# Designing a minibinder against a DUF1851 domain-containing protein

The target was a DUF1851 domain-containing protein from *Hymenobacter* sp.

Target sequence: MKDFLAAYHPEPTAAIAPTQLAQYQSALPAEVLTLWQEHGFCQFNGGLLRLVDPALYRPALTQWLGGERPHYVPFALSAFGDLFYYRRLTETDADVCLLDPHYRRVATCAWSAADFFTDYLLDEEVREDVLRESLAEEAKAALGPLAPNEIFCFTPALALGGAEELAYLTKGDAPTHLQLLFGLIQ

Starting binder: NLLEEIAASVKAYTYGGIPVYVFPIDLFSPDTTPEDADEAERAIEELVLELREAELERLERERRR

This is the structural model for those sequences.
């Protein structure tokens, strides 16, 4: 976690209540709970990555996956609305997955939360290709910083033939945009 | 069968020495029922566990060299 915090500088956005911590104590890995306890719901590097309240994003995850998955807990969000969730596979095995609403796919990220924060998120190809770090820095400079739960939106959507370019970015509410992008599958 | 269709659709990549597996969501068409989506998700989880087990066996074989 030292290497993660050296690369990802936390900016608190909301405090987490003790009852919220207790609610997730058995559902999320220690790495997430420790970050929440020390930094709250926070964003990193101007919103490149956010630790989010799972309750705000569970409806989107349920919608996109076609049903409720009680053992899946969304906990992090990219600047462009990619949604990371913790997935319990067995009583002893869990991993971290990504819901990619732009290319309409699910990906495994890491075999544990530890590897997610220490290996996956520190990989240069992940930072550039998955998090879109260079584009996020340009967007922040041009459009201003992201508010909590706000993302940069591709307009038109990539699924409609849009492009990953600064000129096509706007800002919008992440839960709302995830719902809009799901509607394009329909 | 559904598991074979999912296995044929999965793509594998490597980030930082870790294999990552990508599954298209278009397996969840507009006509997909909640029951079918649950079945597909269980198949994806089963395949992920099989892929992880195969990777662990591969690594174990290499360490014995």
């Amino acid at each position: 976690m030292k290497d993660f915090l050296a690369a990802y500088h936390p900016e608190p956005t909301a405090a987490i209540a003790p009852t919220q911590l207790a609610q997730y104590q058995s559902a999320l890995p220690a790495e997430v709970l420790t970050l929440w306890q020390e930094h709250g719901f926070c964003q990193f590097n101007g919103g490149l990555l956010r630790l989010v309240d799972p309750a705000l994003y569970r409806p989107a995850l349920t919608q996109w996956l076609g049903g409720e998955r009680p053992h899946y807990v969304p906990f992090a969000l990219s600047a462009f609305g990619d949604l990371f969730y913790y997935r319990r596979l067995t009583e002893t095995d869990a991993d971290v997955c990504l819901l990619d609403p732009h290319y309409r796919r699910v990906a495994t990220c890491a075999w544990s939360a530890a590897d997610f924060f220490t290996d996956y998120l520190l990989d240069e190809e992940v930072r550039e290709d998955v998090l879109r770090e260079s584009l996020a820095e340009e967007a922040k400079a041009a459009l201003g910083p992201l508010a909590p739960n706000e993302i940069f939106c591709f307009t038109p959507a990539l699924a409609l033939g849009g492009a990953e370019e600064l000129a096509y970015l706007t800002k919008g509410d992440a839960p709302t945009h995830l719902q809009l992008l799901f509607g394009l599958i329909q | 069968n559904l598991l074979e269709e999912i296995a044929a659709s999965v793509k594998a990549y490597t980030y930082g020495g870790i294999p990552v597996y990508v599954f298209p969501i278009d397996l969840f068409s507009p006509d997909t029922t909640p029951e079918d989506a649950d079945e597909a998700e269980r198949a994806i989880e089963e395949l992920v566990l099989e892929l992880r087990e195969a990777e662990l066996e591969r690594l174990e074989r290499e360490r014995r060299r």

All structures and binding effects described here were computed from predicted complexes, not measured.

## Val20→Gln, Ala37→Gln and Glu41→Met

Val20, on the binder's second strand, rested against target Thr108 and Cys109. On its second helix, Ala37 met target Gly66 and Arg69, while Glu41 touched Arg69, hydrogen-bonded to Tyr72 and formed a salt bridge with Arg87.

The modelled interaction was essentially unchanged, so the starting binder remained the working design. Both glutamines only grazed the target, whereas Met41 lay against its Leu65, Arg69 and Tyr72. That packing may have offset the lost polar bonds.

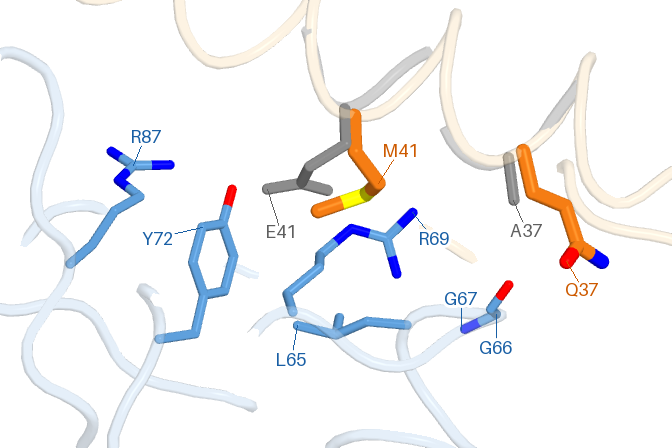
Glu41→Met and Ala37→Gln near target Arg69, Tyr72 and Arg87, with old side chains gray, new ones orange and target residues blue. Throughout, dashed lines are the polar contacts of just the one model drawn; the text follows the consensus of the predictions, so the two can differ.

## Val22→Tyr and Glu57→Ala

Binder Val22 leaned on target Arg105, and Glu57 had no lasting partner.

This pair weakened the modelled interaction. Tyr22 also reached target Ala107, but binder Tyr21 lost its packing against target Thr108, and Pro19 and Glu55 lost theirs against Trp111. Those losses perhaps outweighed the gain.

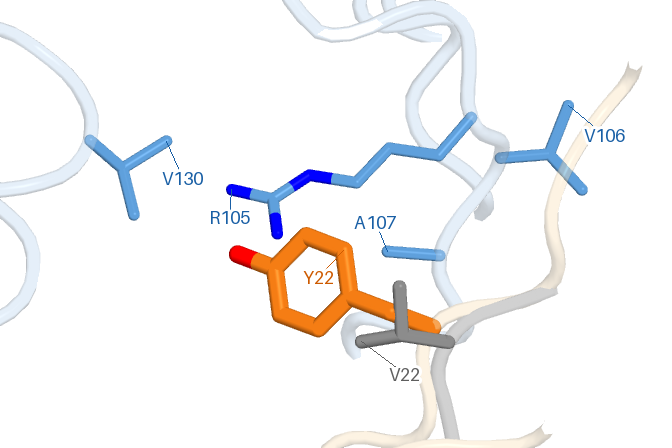
Val22→Tyr beside target Arg105 and Ala107.

## Tyr15→His, Val20→Leu and Glu55→Gln

Tyr15, on the binder's first strand, covered target Glu125, Val126 and Val130. Binder Val20 touched Thr108 and Cys109, and Glu55 met Trp111.

The modelled interaction became far weaker. His15 kept only target Val126, Leu20 traded Thr108 for Tyr120, and Gln55 hydrogen-bonded to Trp111. Covering less of the target helix with a smaller ring may have contributed.

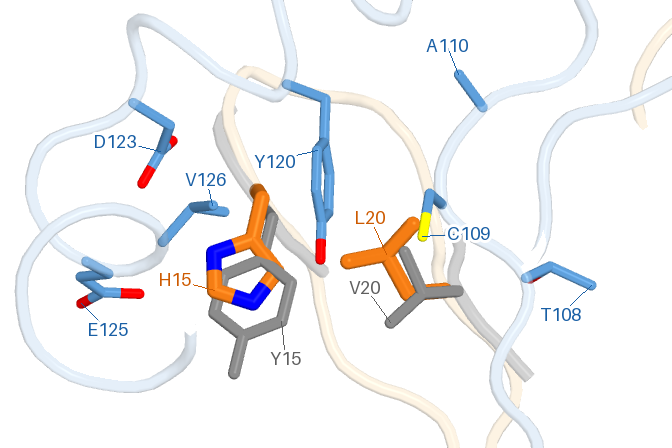
Tyr15→His and Val20→Leu near target Cys109, Tyr120 and Val126.

## Asp26→Arg and Glu45→Asp

In a binder loop, Asp26 brushed target Arg104. Binder Glu45 hydrogen-bonded to target Tyr72 and lay against Leu89.

The predicted interaction was much weaker, and the binder could not be placed reliably. Arginine might repel target Arg104, and aspartate might be too short to reach Tyr72, but neither change was tested alone.

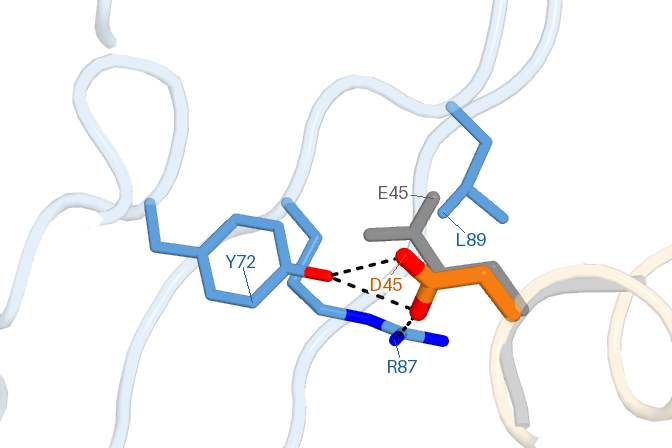
Glu45→Asp with target Tyr72, Arg87 and Leu89.

## Tyr15→Arg, Pro24→Trp and Ala37→Leu

Binder Tyr15 sat on the target helix around Val126, Pro24 skimmed Arg104 and Arg105, and Ala37 nestled against Gly66.

Together, these mutations sharply weakened the modelled interaction, leaving no trustworthy arrangement to inspect. Losing the aromatic ring at 15 or crowding the two small positions could have been responsible.

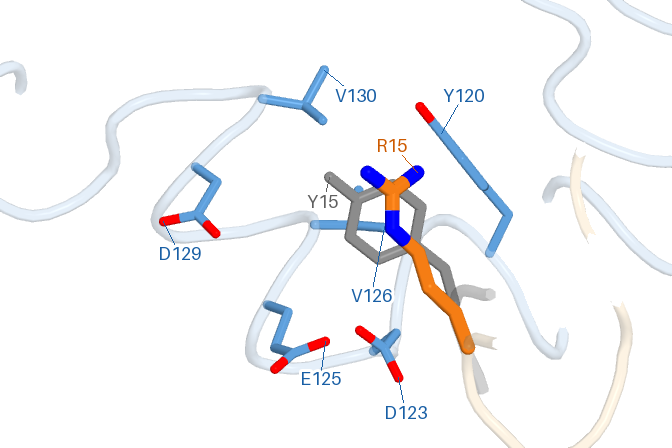
Tyr15→Arg, overlaid on the working design's pose, near target Glu125, Val126 and Val130.

## Val22→Trp, Phe23→Met and Ile25→Tyr

Binder Val22 touched target Arg105, while Phe23 and Ile25 made backbone hydrogen bonds to Val106 and Arg104, respectively. Ile25 also pressed against target Trp64.

The result was a far weaker modelled interaction. Trp22 spread over target Leu98 and Arg105 through Ala107, and Met23 kept its backbone bond. Tyr25, however, lost both its backbone bond and the Trp64 contact, suggesting that a large ring there disturbed the strand pairing.

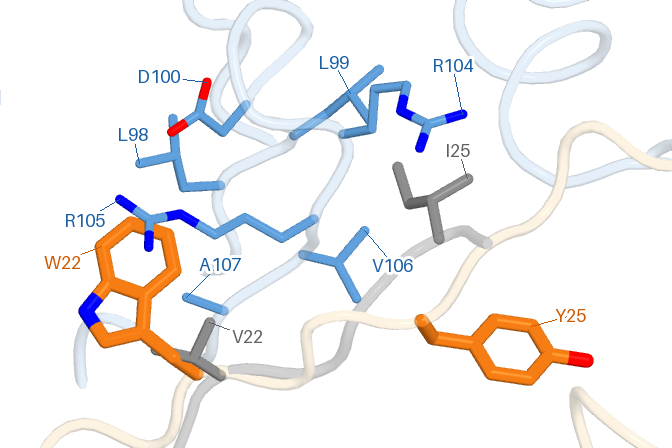
Val22→Trp and Ile25→Tyr near target Leu98, Arg104 and Arg105.

## Phe23→Ile and Arg52→Thr

Binder Phe23 paired with the backbone of target Val106. Binder Arg52 formed a salt bridge with Asp93 and lay against Trp111.

The modelled interaction weakened greatly, with no dependable placement of the binder. Threonine is short and uncharged, so it probably could not replace arginine, although Ile23 may also have mattered.

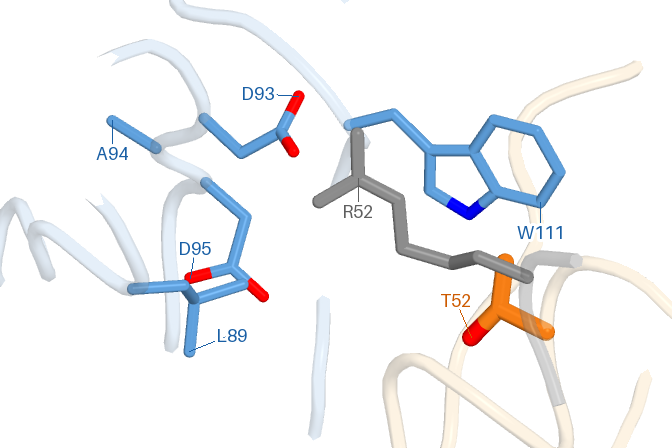
Arg52→Thr, overlaid on the working design's pose, near target Asp93 and Trp111.

## Glu41→Val and Arg52→Lys

Both old residues made salt bridges: binder Glu41 with target Arg87, and binder Arg52 with target Asp93.

The modelled interaction grew stronger, and this mutant became the working design. Val41 retained only target Arg69, while Lys52 kept Asp93 and Trp111 and added a salt bridge to Asp95. Binder Pro19 and Tyr21 also gained contacts with Trp111. Lysine may have suited the acidic patch better, but its effect could not be separated from valine's.

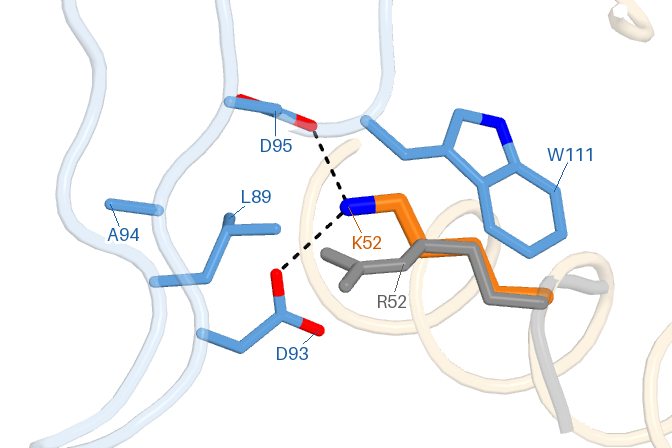
Arg52→Lys beside target Asp93, Asp95 and Trp111.

## Ile44→Trp, Glu45→Arg and Val48→Thr

Along the binder helix, Ile44 grazed target Arg87, Glu45 hydrogen-bonded to His71 and Tyr72, and Val48 touched Thr108.

This mutant's modelled interaction was much weaker. Trp44 reached target Tyr85, Arg87, Cys97 and Val106, Thr48 bonded to Arg87, and Arg45 bonded to the Leu89 backbone. These gains apparently failed to replace Glu45's bonds and binder Lys52's lost bridge to Asp95.

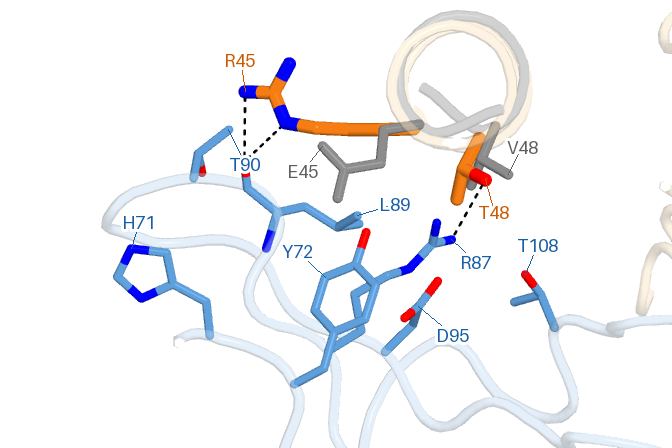
Glu45→Arg and Val48→Thr near target Tyr72, Arg87 and Leu89.

## Gly16→Lys, Lys52→Ala and Leu56→Met

The backbone of binder Gly16 bonded to target Asp123. Binder Lys52 paired with Asp93 and Asp95 and, like Leu56, touched target Trp111.

The predicted interaction fell off steeply, and the binder's position became uncertain. As with Thr52, removing the long, positive side chain was a plausible cause, though replacing glycine could also have strained the loop.

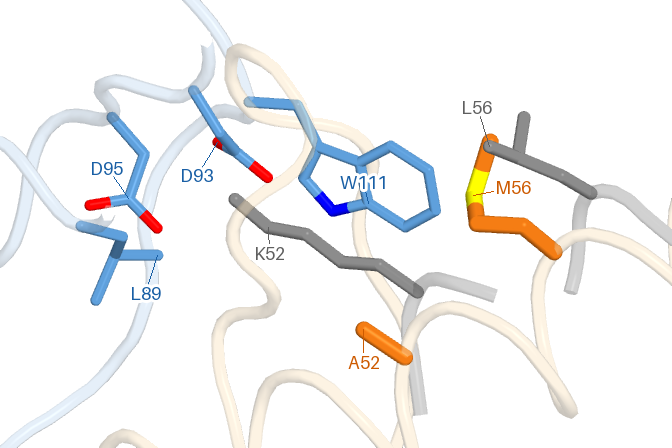
Lys52→Ala and Leu56→Met, overlaid on the working design's pose, near target Asp93, Asp95 and Trp111.

## Val22→Tyr, Ile25→Ala and Leu51→Tyr

Binder Val22 met target Arg105, Ile25 contacted Trp64 and Arg104 through Val106, and Leu51 had no consistent partner.

These mutations strengthened the modelled interaction and were carried into the working design. Tyr22 added target Ala107, Ala25 preserved the Trp64 contact and the backbone bond to Arg104, and Tyr51 brushed Trp111. Binder Lys52 lost its bridge to Asp95. Since Tyr22 had also appeared in a weaker mutant, the gain probably depended on its companions or the new background.

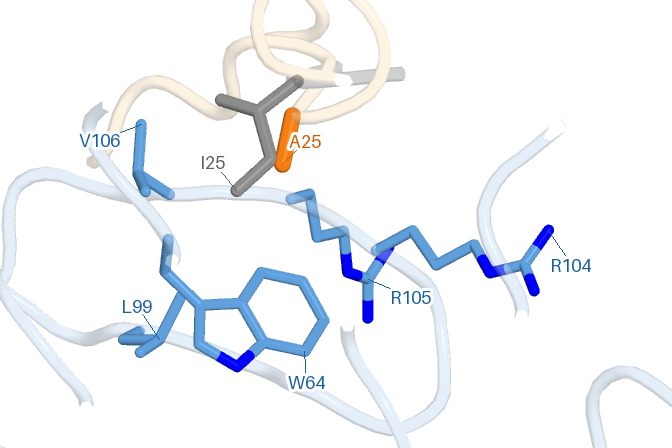
Ile25→Ala beside target Trp64, Arg104 and Arg105.

## Ile18→Phe, Asp26→Glu and Glu55→His

Binder Ile18 rested on target Asp119. Binder Asp26 only skimmed Arg104 and Ile185, as Glu55 did Trp111.

The modelled interaction came out weaker. Phe18 stayed on target Asp119, Glu26 grazed Arg104, and His55 settled against Trp111. Binder Val20 and Tyr21 both lost packing against target Thr108, hinting that the strand had shifted.

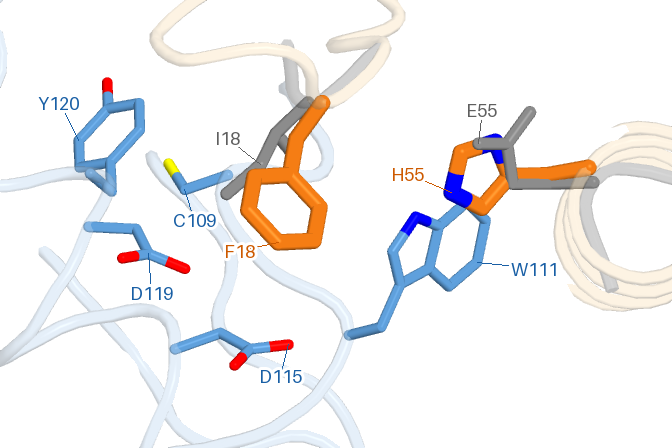
Ile18→Phe and Glu55→His near target Trp111 and Asp119.

## Ile18→Phe and Asp26→Glu

This mutant again replaced binder Ile18, next to target Asp119, and Asp26, near Arg104, but retained Glu55.

Again the modelled interaction weakened, so the decline did not require His55. Both new residues made only glancing contacts, and the same packing against target Thr108 disappeared.

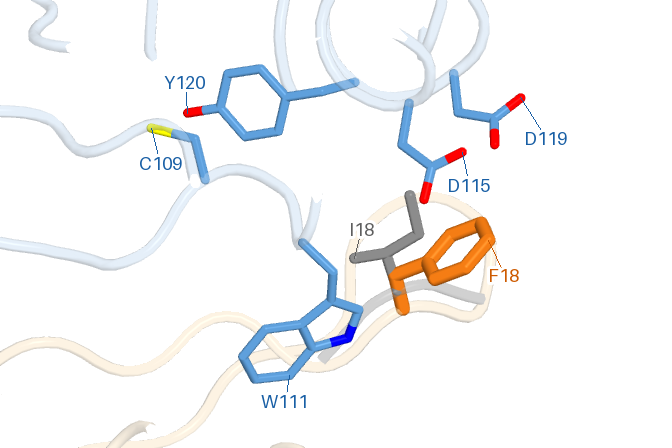
Ile18→Phe near target Trp111, Asp119 and Tyr120.

## Gly16→Pro, Ile18→Phe and Glu55→His

Binder Gly16 hydrogen-bonded through its backbone to target Asp123, Ile18 met Asp119, and Glu55 lightly touched Trp111.

A large weakening of the modelled interaction followed. Pro16 touched target Asp123 without the hydrogen bond, possibly because proline lacks a backbone NH. Phe18 reached target Asp119 and Tyr120, and His55 remained peripheral. Every Phe18 mutant lost packing against target Thr108, making that ring a likely contributor.

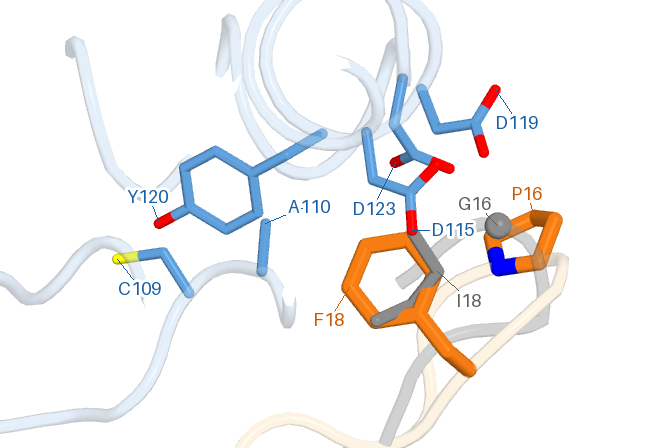
Ile18→Phe and Gly16→Pro near target Asp119, Tyr120 and Asp123.

## Tyr21→Leu, Phe23→Met and Pro24→Gln

Binder Tyr21 and Phe23 paired with and lay against target Thr108 and Val106, respectively. Tyr21 also met target Trp111, while Pro24 grazed Arg104 and Arg105.

The modelled interaction was far weaker. Leu21 and Met23 kept the backbone bonds but lost the packing, and Gln24 made only faint contact. Strand pairing alone was apparently insufficient.

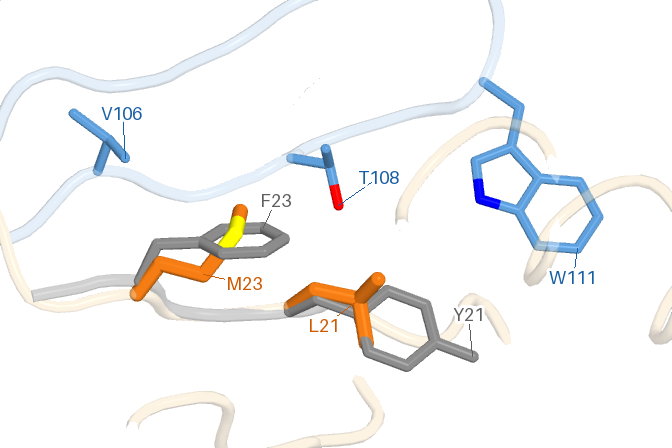
Tyr21→Leu and Phe23→Met beside target Val106, Thr108 and Trp111.

## What this target wants from a binder

The best design carried Val22→Tyr, Ile25→Ala, Glu41→Val, Leu51→Tyr and Arg52→Lys, and its modelled interaction was far stronger than the starting binder's.

Final binder: NLLEEIAASVKAYTYGGIPVYYFPADLFSPDTTPEDADEAVRAIEELVLEYKEAELERLERERRR

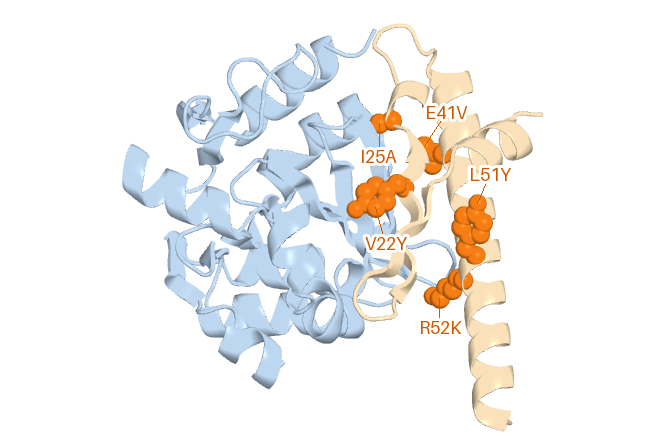
The final complex, with the target pale blue, the binder pale orange and mutated side chains as orange spheres.

Because mutations came in groups, preferences at single positions remain inferences. The predictions favored a binder strand paired with target Arg104, Val106 and Thr108, carrying branched Ile18 and Val20, aromatic rings at 21 and 23, and a small residue at 25. They also favored an aromatic Tyr15 against target Val126 and a flexible Gly16 beside Asp123. On the binder helix, they favored glutamate at 45 for target Tyr72 and a long, positive side chain at 52 for Asp93 and Trp111, while position 41 could be hydrophobic.

The predictions argued against large rings at binder positions 18 and 25, short neutral residues at 52, and replacing Tyr15, Gly16 or Glu45. The most consistent warning was losing binder Tyr21's packing against target Thr108, which happened in every reliably placed mutant with a weaker modelled interaction.